Scientist: The target is a bacterial DNA ligase D 3'-phosphoesterase domain-containing protein: MRAYVLHKHKADKAGLHYDFRYERNGKLYSWALPKGMPPIGEKRLAIYTEPHSMEWKNFEGKIPKGEYGAGEVEIYDKGNLEIIEEKPSEKITFILNGRRYEGKYSLVRLDKEKWLMIKSSK

The starting minibinder, 66 residues long, is our first reference: SSARLDDFEDLYPIHDALLMSLGPLSRPEPREFHRRFMEIVAANRSAMDALDEFLDYYREFRRRVQ

Modelled complex:
């Protein structure tokens, strides 16, 4: 079981996005989700970003005025995930056990930082 | 449909997420990062093409730390 957090970032200037993060080898590997987590049958763009330290697992708070990204970060969902398949540069398939989101998901790499988040029916 | 961005406004949160993901030593000056972003948005006919070009630019910043 791996730690999972979904951050909701309400940026004062840039608007709203979500960051999906999961624990691997002592870091939080992260993808920005402009449209949030997908419903069953939908594939949503996920942009790979630099991994964060594990301190971000419980982070909530303000990003100060005067900085890009200034606004509020909250934990929108958290829990655990069970890895089914983990090819870190290619594809990650997992069962998500969050408070808001549950079920089988995949992150599939399209090219470099561009990935898809997919929720399967099974 | 959902696998791509149809609206240029969907790029702004991505710009922010990329900038914020860089550590303090690799983070570019925010106004320069945003100015380049706006140039790329203006030069492209689709949000996905703009994203691709902006990710090329972001990748160059990331490489400067290494």
């Amino acid at each position: 079981m791996r730690a999972y957090v979904l951050h909701k970032h309400k940026a004062d200037k840039a608007g709203l996005h979500y960051d999906f993060r999961y624990e691997r080898n002592g870091k939080l590997y992260s993808w920005a989700l402009p449209k949030g987590m997908p419903p069953i049958g939908e594939k949503r763009l996920a942009i790979y970003t630099e991994p964060h330290s594990m301190e971000w697992k419980n982070f909530e708070g303000k990003i100060p005025k005067g900085e890009y990204g200034a606004g509020e970060v909250e934990i929108y969902d958290k829990g655990n995930l069970e890895i089914i398949e983990e090819k870190p540069s290619e594809k990650i398939t997992f069962i998500l056990n969050g408070r808001r989101y549950e079920g089988k998901y995949s992150l599939v790499r399209l090219d470099k930082e561009k990935w898809l988040m997919i929720k399967s029916s099974k | 449909s959902s696998a791509r961005l149809d609206d240029f406004e969907d790029l702004y949160p991505i710009h922010d997420a990329l900038l914020m993901s860089l550590g303090p030593l690799s983070r570019p000056e925010p106004r320069e990062f945003h100015r380049r972003f706006m140039e790329i948005v203006a030069a492209n006919r689709s949000a996905m093409d703009a994203l691709d070009e902006f990710l090329d630019y972001y990748r160059e910043f990331r490489r400067r730390v290494q």

Where does it sit?

Colleague: Helix 1 runs past target His17, Ile47 and Thr49, helix 2 meets target Tyr68, and helix 3 faces target Glu50, Lys112, Glu113 and Lys114. All structures and binding effects here are predictions, not measurements.

Scientist: If the reference acquires L51Y and L55R, which way would binding move?

Colleague: Sharply downward, most likely, with no reliable pose. In helix 3, Leu51 grazes target Leu45 and Ile47, while Leu55 rests against target Glu113 and Lys114. Larger, more polar replacements may fit poorly.

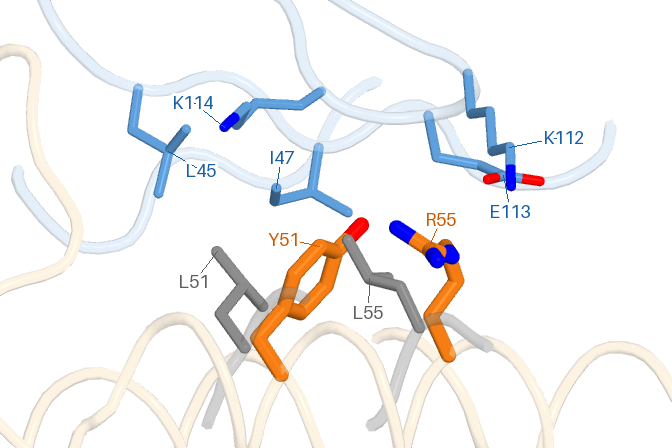
L51Y and L55R near target Ile47, Glu113 and Lys114, with old side chains gray, new ones orange and target residues blue. Only one of the repeated predictions is pictured each time, with dashes for its possible hydrogen bonds; the discussion ignores those that don't recur across predictions.

Scientist: What are S2Q, A17L and L55M likely to do?

Colleague: Likely diminish binding greatly. Binder Ser2 only brushes the target, but Ala17 sits against target His17, where leucine might crowd. The mutant's placement is too uncertain to tell.

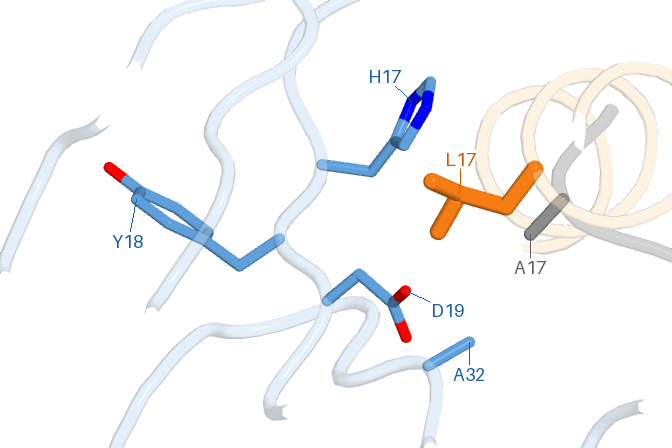
A17L beside target His17, Asp19 and Ala32.

Scientist: Does binding rise after L51F and R59F?

Colleague: No, it is predicted to fall steeply, with no dependable pose. Phenylalanine cannot replace binder Arg59's salt bridge to target Glu113, though the bulk at 51 may also matter.

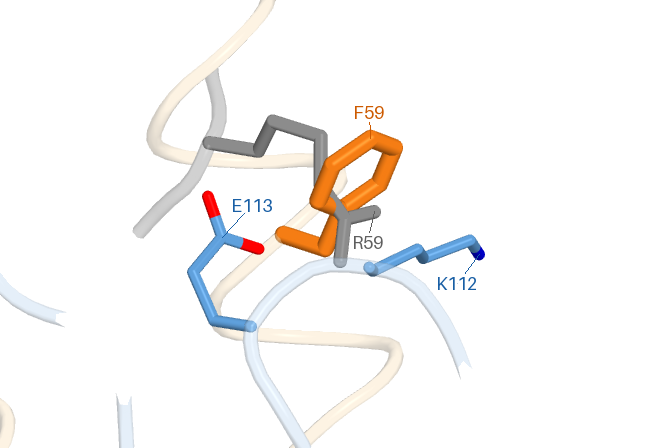
R59F beside target Lys112 and Glu113.

Scientist: Does the I14D, L55R, R62H mutant show enhanced affinity?

Colleague: No, predicted affinity is much diminished, and the pose is uncertain. Aspartate puts charge where binder Ile14 covers nonpolar target Pro34 and Ile47. Binder Arg62's salt bridges to target Glu50 and Glu113 are probably forfeited too.

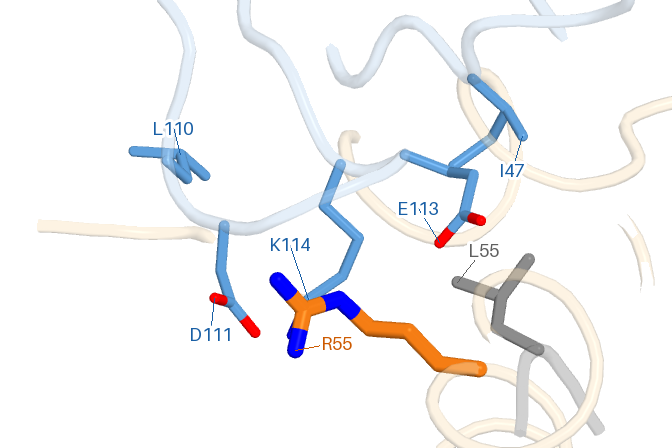
L55R, overlaid on the earlier pose, near target Ile47, Glu113 and Lys114.

Scientist: Suppose the reference acquires L5Y and L55K. Which direction?

Colleague: Far downward, most likely, without a convincing placement. Binder Leu5, in the opening loop, lies on target Leu45. Tyrosine may suit that contact poorly, and lysine brings positive charge near target Lys114.

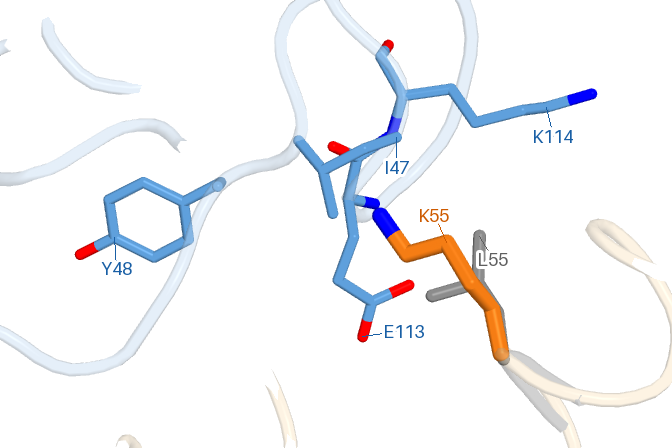
L55K, overlaid on the earlier pose, near target Glu113 and Lys114.

Scientist: What should A3T, L5V and L18Y do?

Colleague: Likely weaken binding greatly. Binder Thr3 keeps target Leu116 and adds Lys43, while Tyr18 goes beyond leucine's light touch to meet target Ile47, Thr49 and the Tyr48 backbone. But the shorter Val5 hardly reaches target Leu45, and helix 1 loses contacts, perhaps outweighing those gains.

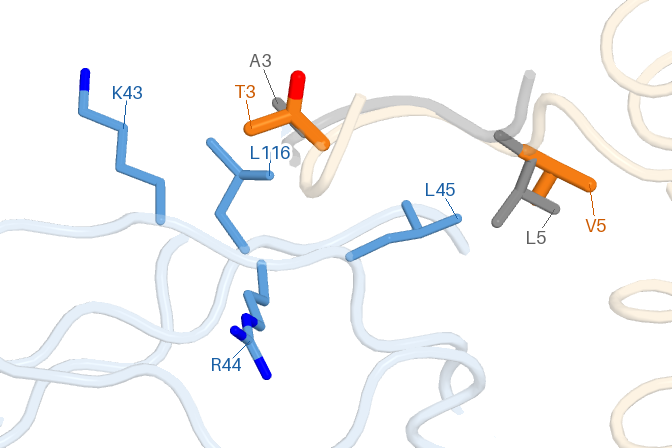
A3T and L5V near target Lys43, Leu45 and Leu116.

Scientist: Tell me whether binding rises after M20F, P30A and V41I.

Colleague: Yes, it is predicted to rise, and this mutant becomes the reference. Binder Phe20 keeps methionine's contacts with target Ile63 and Gly69 and adds His9, so the ring plausibly fills that space better. Binder position 30 stays on target Tyr68, and 41 has no steady contact. Binder Tyr58 also gains target Glu113, and Gln66 hydrogen-bonds to target Glu50. No substitution can take sole credit.

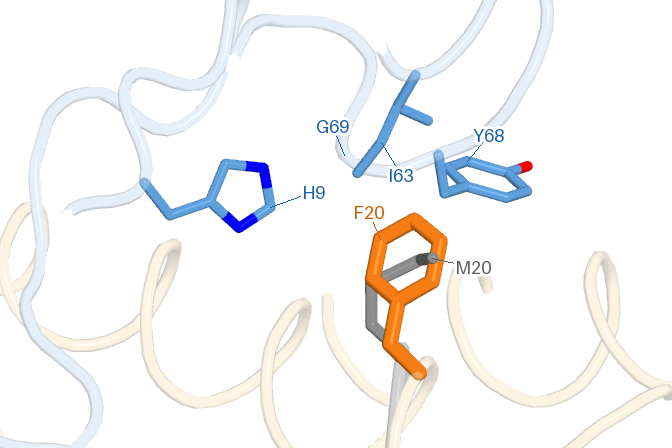
M20F among target His9, Ile63, Tyr68 and Gly69.

Scientist: Does the L51W, D52A mutant bind more tightly than this reference?

Colleague: No, its predicted affinity is far lower. Tryptophan makes fuller contact with target Leu45 and Ile47, but alanine removes binder Asp52's salt bridge to target Lys114. Binder Leu5 and Leu55 also lose contacts, suggesting the ring displaces its neighbors.

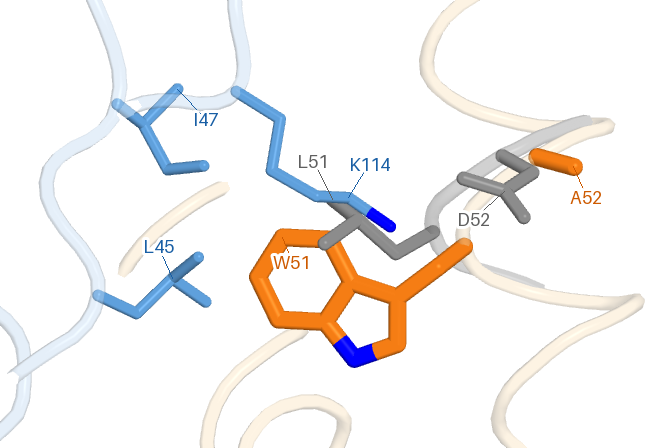
L51W and D52A near target Leu45, Ile47 and Lys114.

Scientist: With D10W, L51F and L55H, where would binding go?

Colleague: Steeply downward, most likely, and no clear pose emerges. Tryptophan cannot supply binder Asp10's salt bridge to target Lys35, and rings replace both leucines facing the target from helix 3.

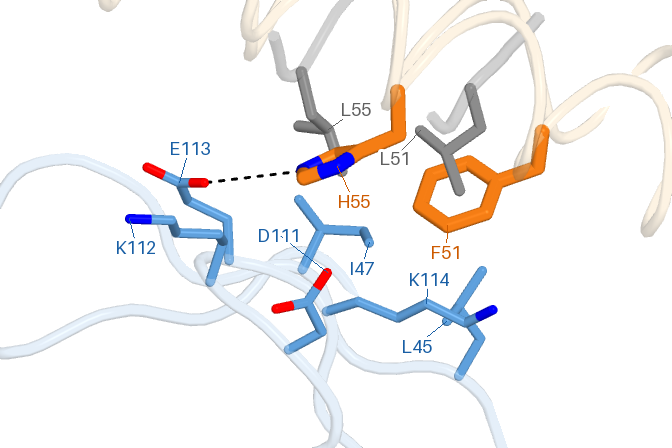
L51F and L55H near target Leu45, Ile47, Glu113 and Lys114.

Scientist: What are A3G, D10Q and L22R likely to do?

Colleague: Likely diminish binding. Binder Gly3 trades contact with target Leu116 for a backbone hydrogen bond to target Lys43. Neutral Gln10 loses the salt bridge to target Lys35, a plausible cost. Binder Arg22, like leucine, only skims target Glu50.

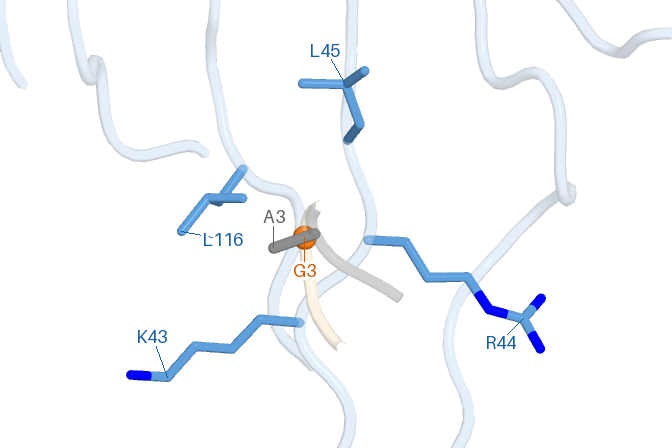
A3G near target Lys43, Leu45 and Leu116.

Scientist: Does binding rise after L18H, L55F and R59M?

Colleague: No, a large fall is predicted, with the placement unresolved. Binder Leu18 now rests on target Thr49, where polar histidine may fit less well, and methionine cannot pair with target Glu113 as binder Arg59 does.

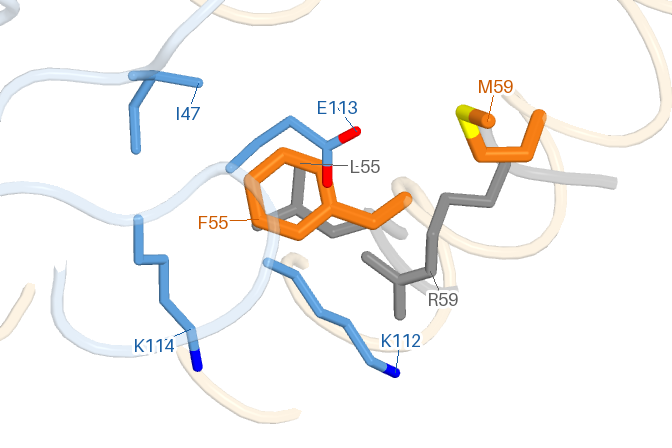
L55F and R59M near target Ile47, Lys112, Glu113 and Lys114.

Scientist: Is affinity enhanced in the S21Y, L55H mutant?

Colleague: No, it is predicted to be much diminished, with no trustworthy pose. Binder Ser21 tucks against target Thr49 and hydrogen-bonds to the backbone of target Glu50. Tyrosine may be too large there, though L55H clouds the attribution.

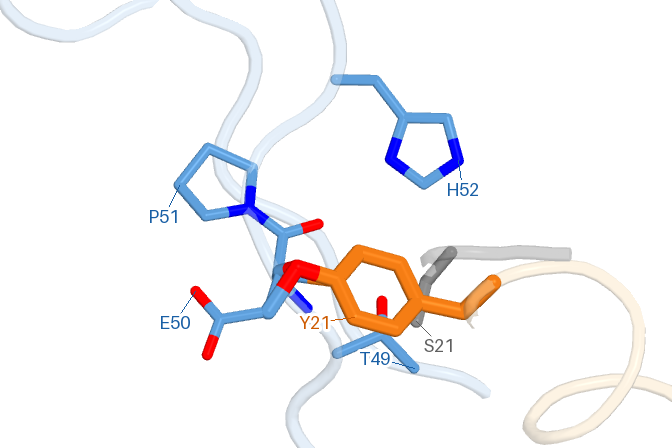
S21Y beside target Thr49, Glu50 and His52.

Scientist: If the reference acquires A30M and R31D, which way does binding move?

Colleague: Upward, most likely, so both carry forward into a new reference. In helix 2, Met30 keeps alanine's contact with target Tyr68 while offering more nonpolar surface. Binder Asp31 hydrogen-bonds to that tyrosine, which arginine only grazed. Either or both could explain the gain.

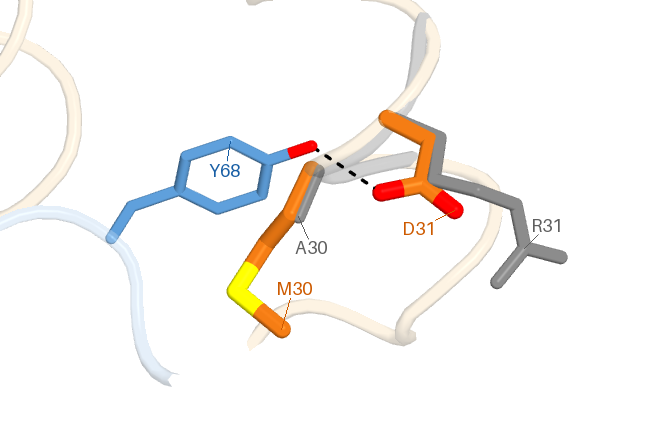
A30M and R31D beside target Tyr68.

Scientist: What would A17N and H34F do?

Colleague: Likely reduce binding. Binder Asn17 hydrogen-bonds to target His17 and Asp19, which alanine here scarcely reaches, and Phe34 stays on target Tyr68. Binder Gln66 loses its bond to target Glu50, but the contacts don't clearly explain the decline.

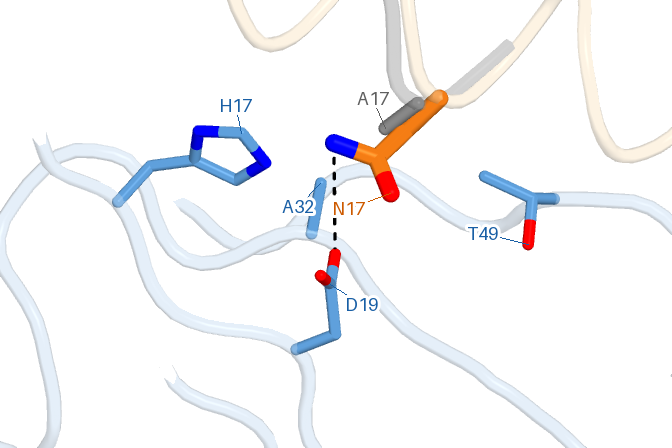
A17N among target His17, Asp19, Ala32 and Thr49.

Scientist: Tell me whether binding rises after L18E and D31L.

Colleague: No, it is predicted to plunge, leaving no settled pose. Glutamate puts charge where binder Leu18 meets target Thr49, and leucine cannot make binder Asp31's hydrogen bond to target Tyr68.

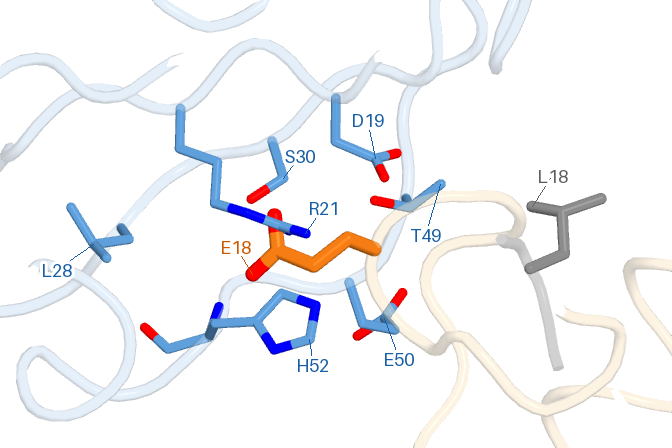
L18E, overlaid on the earlier pose, near target Asp19, Arg21 and Thr49.

Scientist: Does the L18D, L19M mutant show enhanced affinity?

Colleague: No, predicted affinity is far weaker and its position doubtful. Methionine alters binder Leu19's contact with target Tyr68. Every polar replacement for binder Leu18 accompanies a large loss, suggesting a nonpolar preference, though none appears alone.

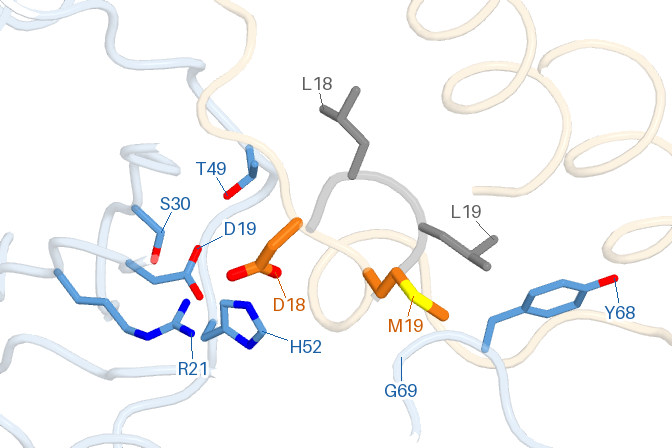
L18D and L19M, overlaid on the earlier pose, near target Asp19, Thr49 and Tyr68.

Scientist: Given D10E, L55F and R59L, which direction would binding take?

Colleague: Downward, most likely. Binder Glu10 preserves the salt bridge to target Lys35, and Phe55 keeps leucine's contacts while adding target Ile47, so a ring can fit there. Binder Leu59 still touches target Lys112 but loses Glu113, a cost that new salt bridges elsewhere apparently don't offset.

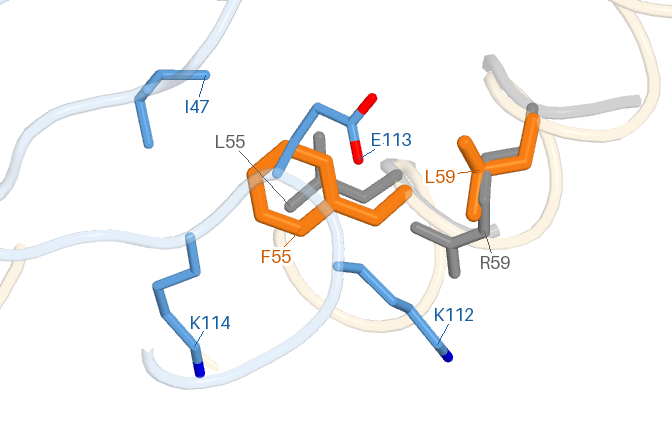
L55F and R59L near target Ile47, Lys112, Glu113 and Lys114.

Scientist: What are S21E, L51E and R62K likely to do?

Colleague: Likely diminish binding severely, with no credible pose. Glutamates land beside acidic target Glu50, where binder Ser21 fits, and nonpolar target Ile47, which binder Leu51 now contacts. Lysine keeps binder Arg62's charge but may not bridge both target Glu50 and Glu113.

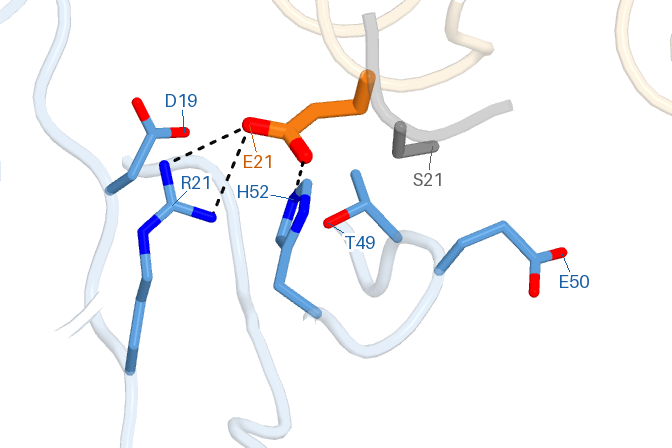
S21E near target Thr49, Glu50 and His52.

Scientist: Which design is best overall?

Colleague: The one carrying M20F, A30M, R31D and V41I, with position 30 reached by way of P30A. It has a confidently modelled interface and far better predicted binding than the start: SSARLDDFEDLYPIHDALLFSLGPLSRPEMDEFHRRFMEIIAANRSAMDALDEFLDYYREFRRRVQ

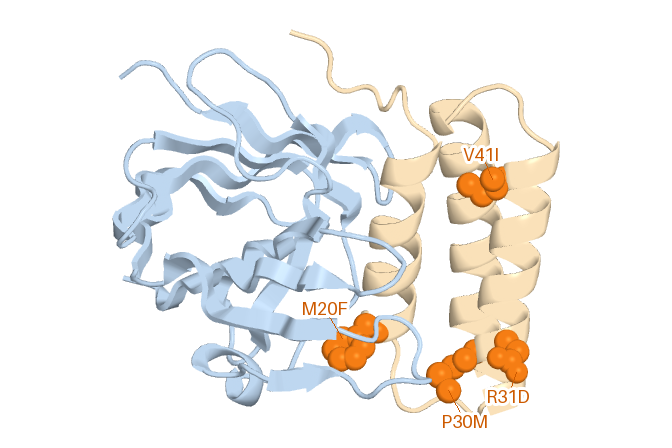
The final complex, with the target pale blue, the binder pale orange and side chains that differ from the start as orange spheres.

Scientist: So what does this target want?

Colleague: The predictions favor nonpolar binder side chains along its strands: Leu5 on target Leu45, Ile14 and Leu51 on target Ile47, Leu18 on target Thr49, and Leu55 against target Glu113 and Lys114. Binder Phe20 ends up against target Trp56 and Ile63, while binder Leu19, Met30, Asp31 and His34 surround target Tyr68.

They also favor matched charges: binder Asp10 and Asp52 with target Lys35 and Lys114, and binder Arg59 and Arg62 with target Glu113 and Glu50. They lean against enlarging binder positions 17, 21 and 51, putting charge into nonpolar contacts, or trading salt bridges for extra packing. Because the substitutions come in groups, each single-position preference remains an inference.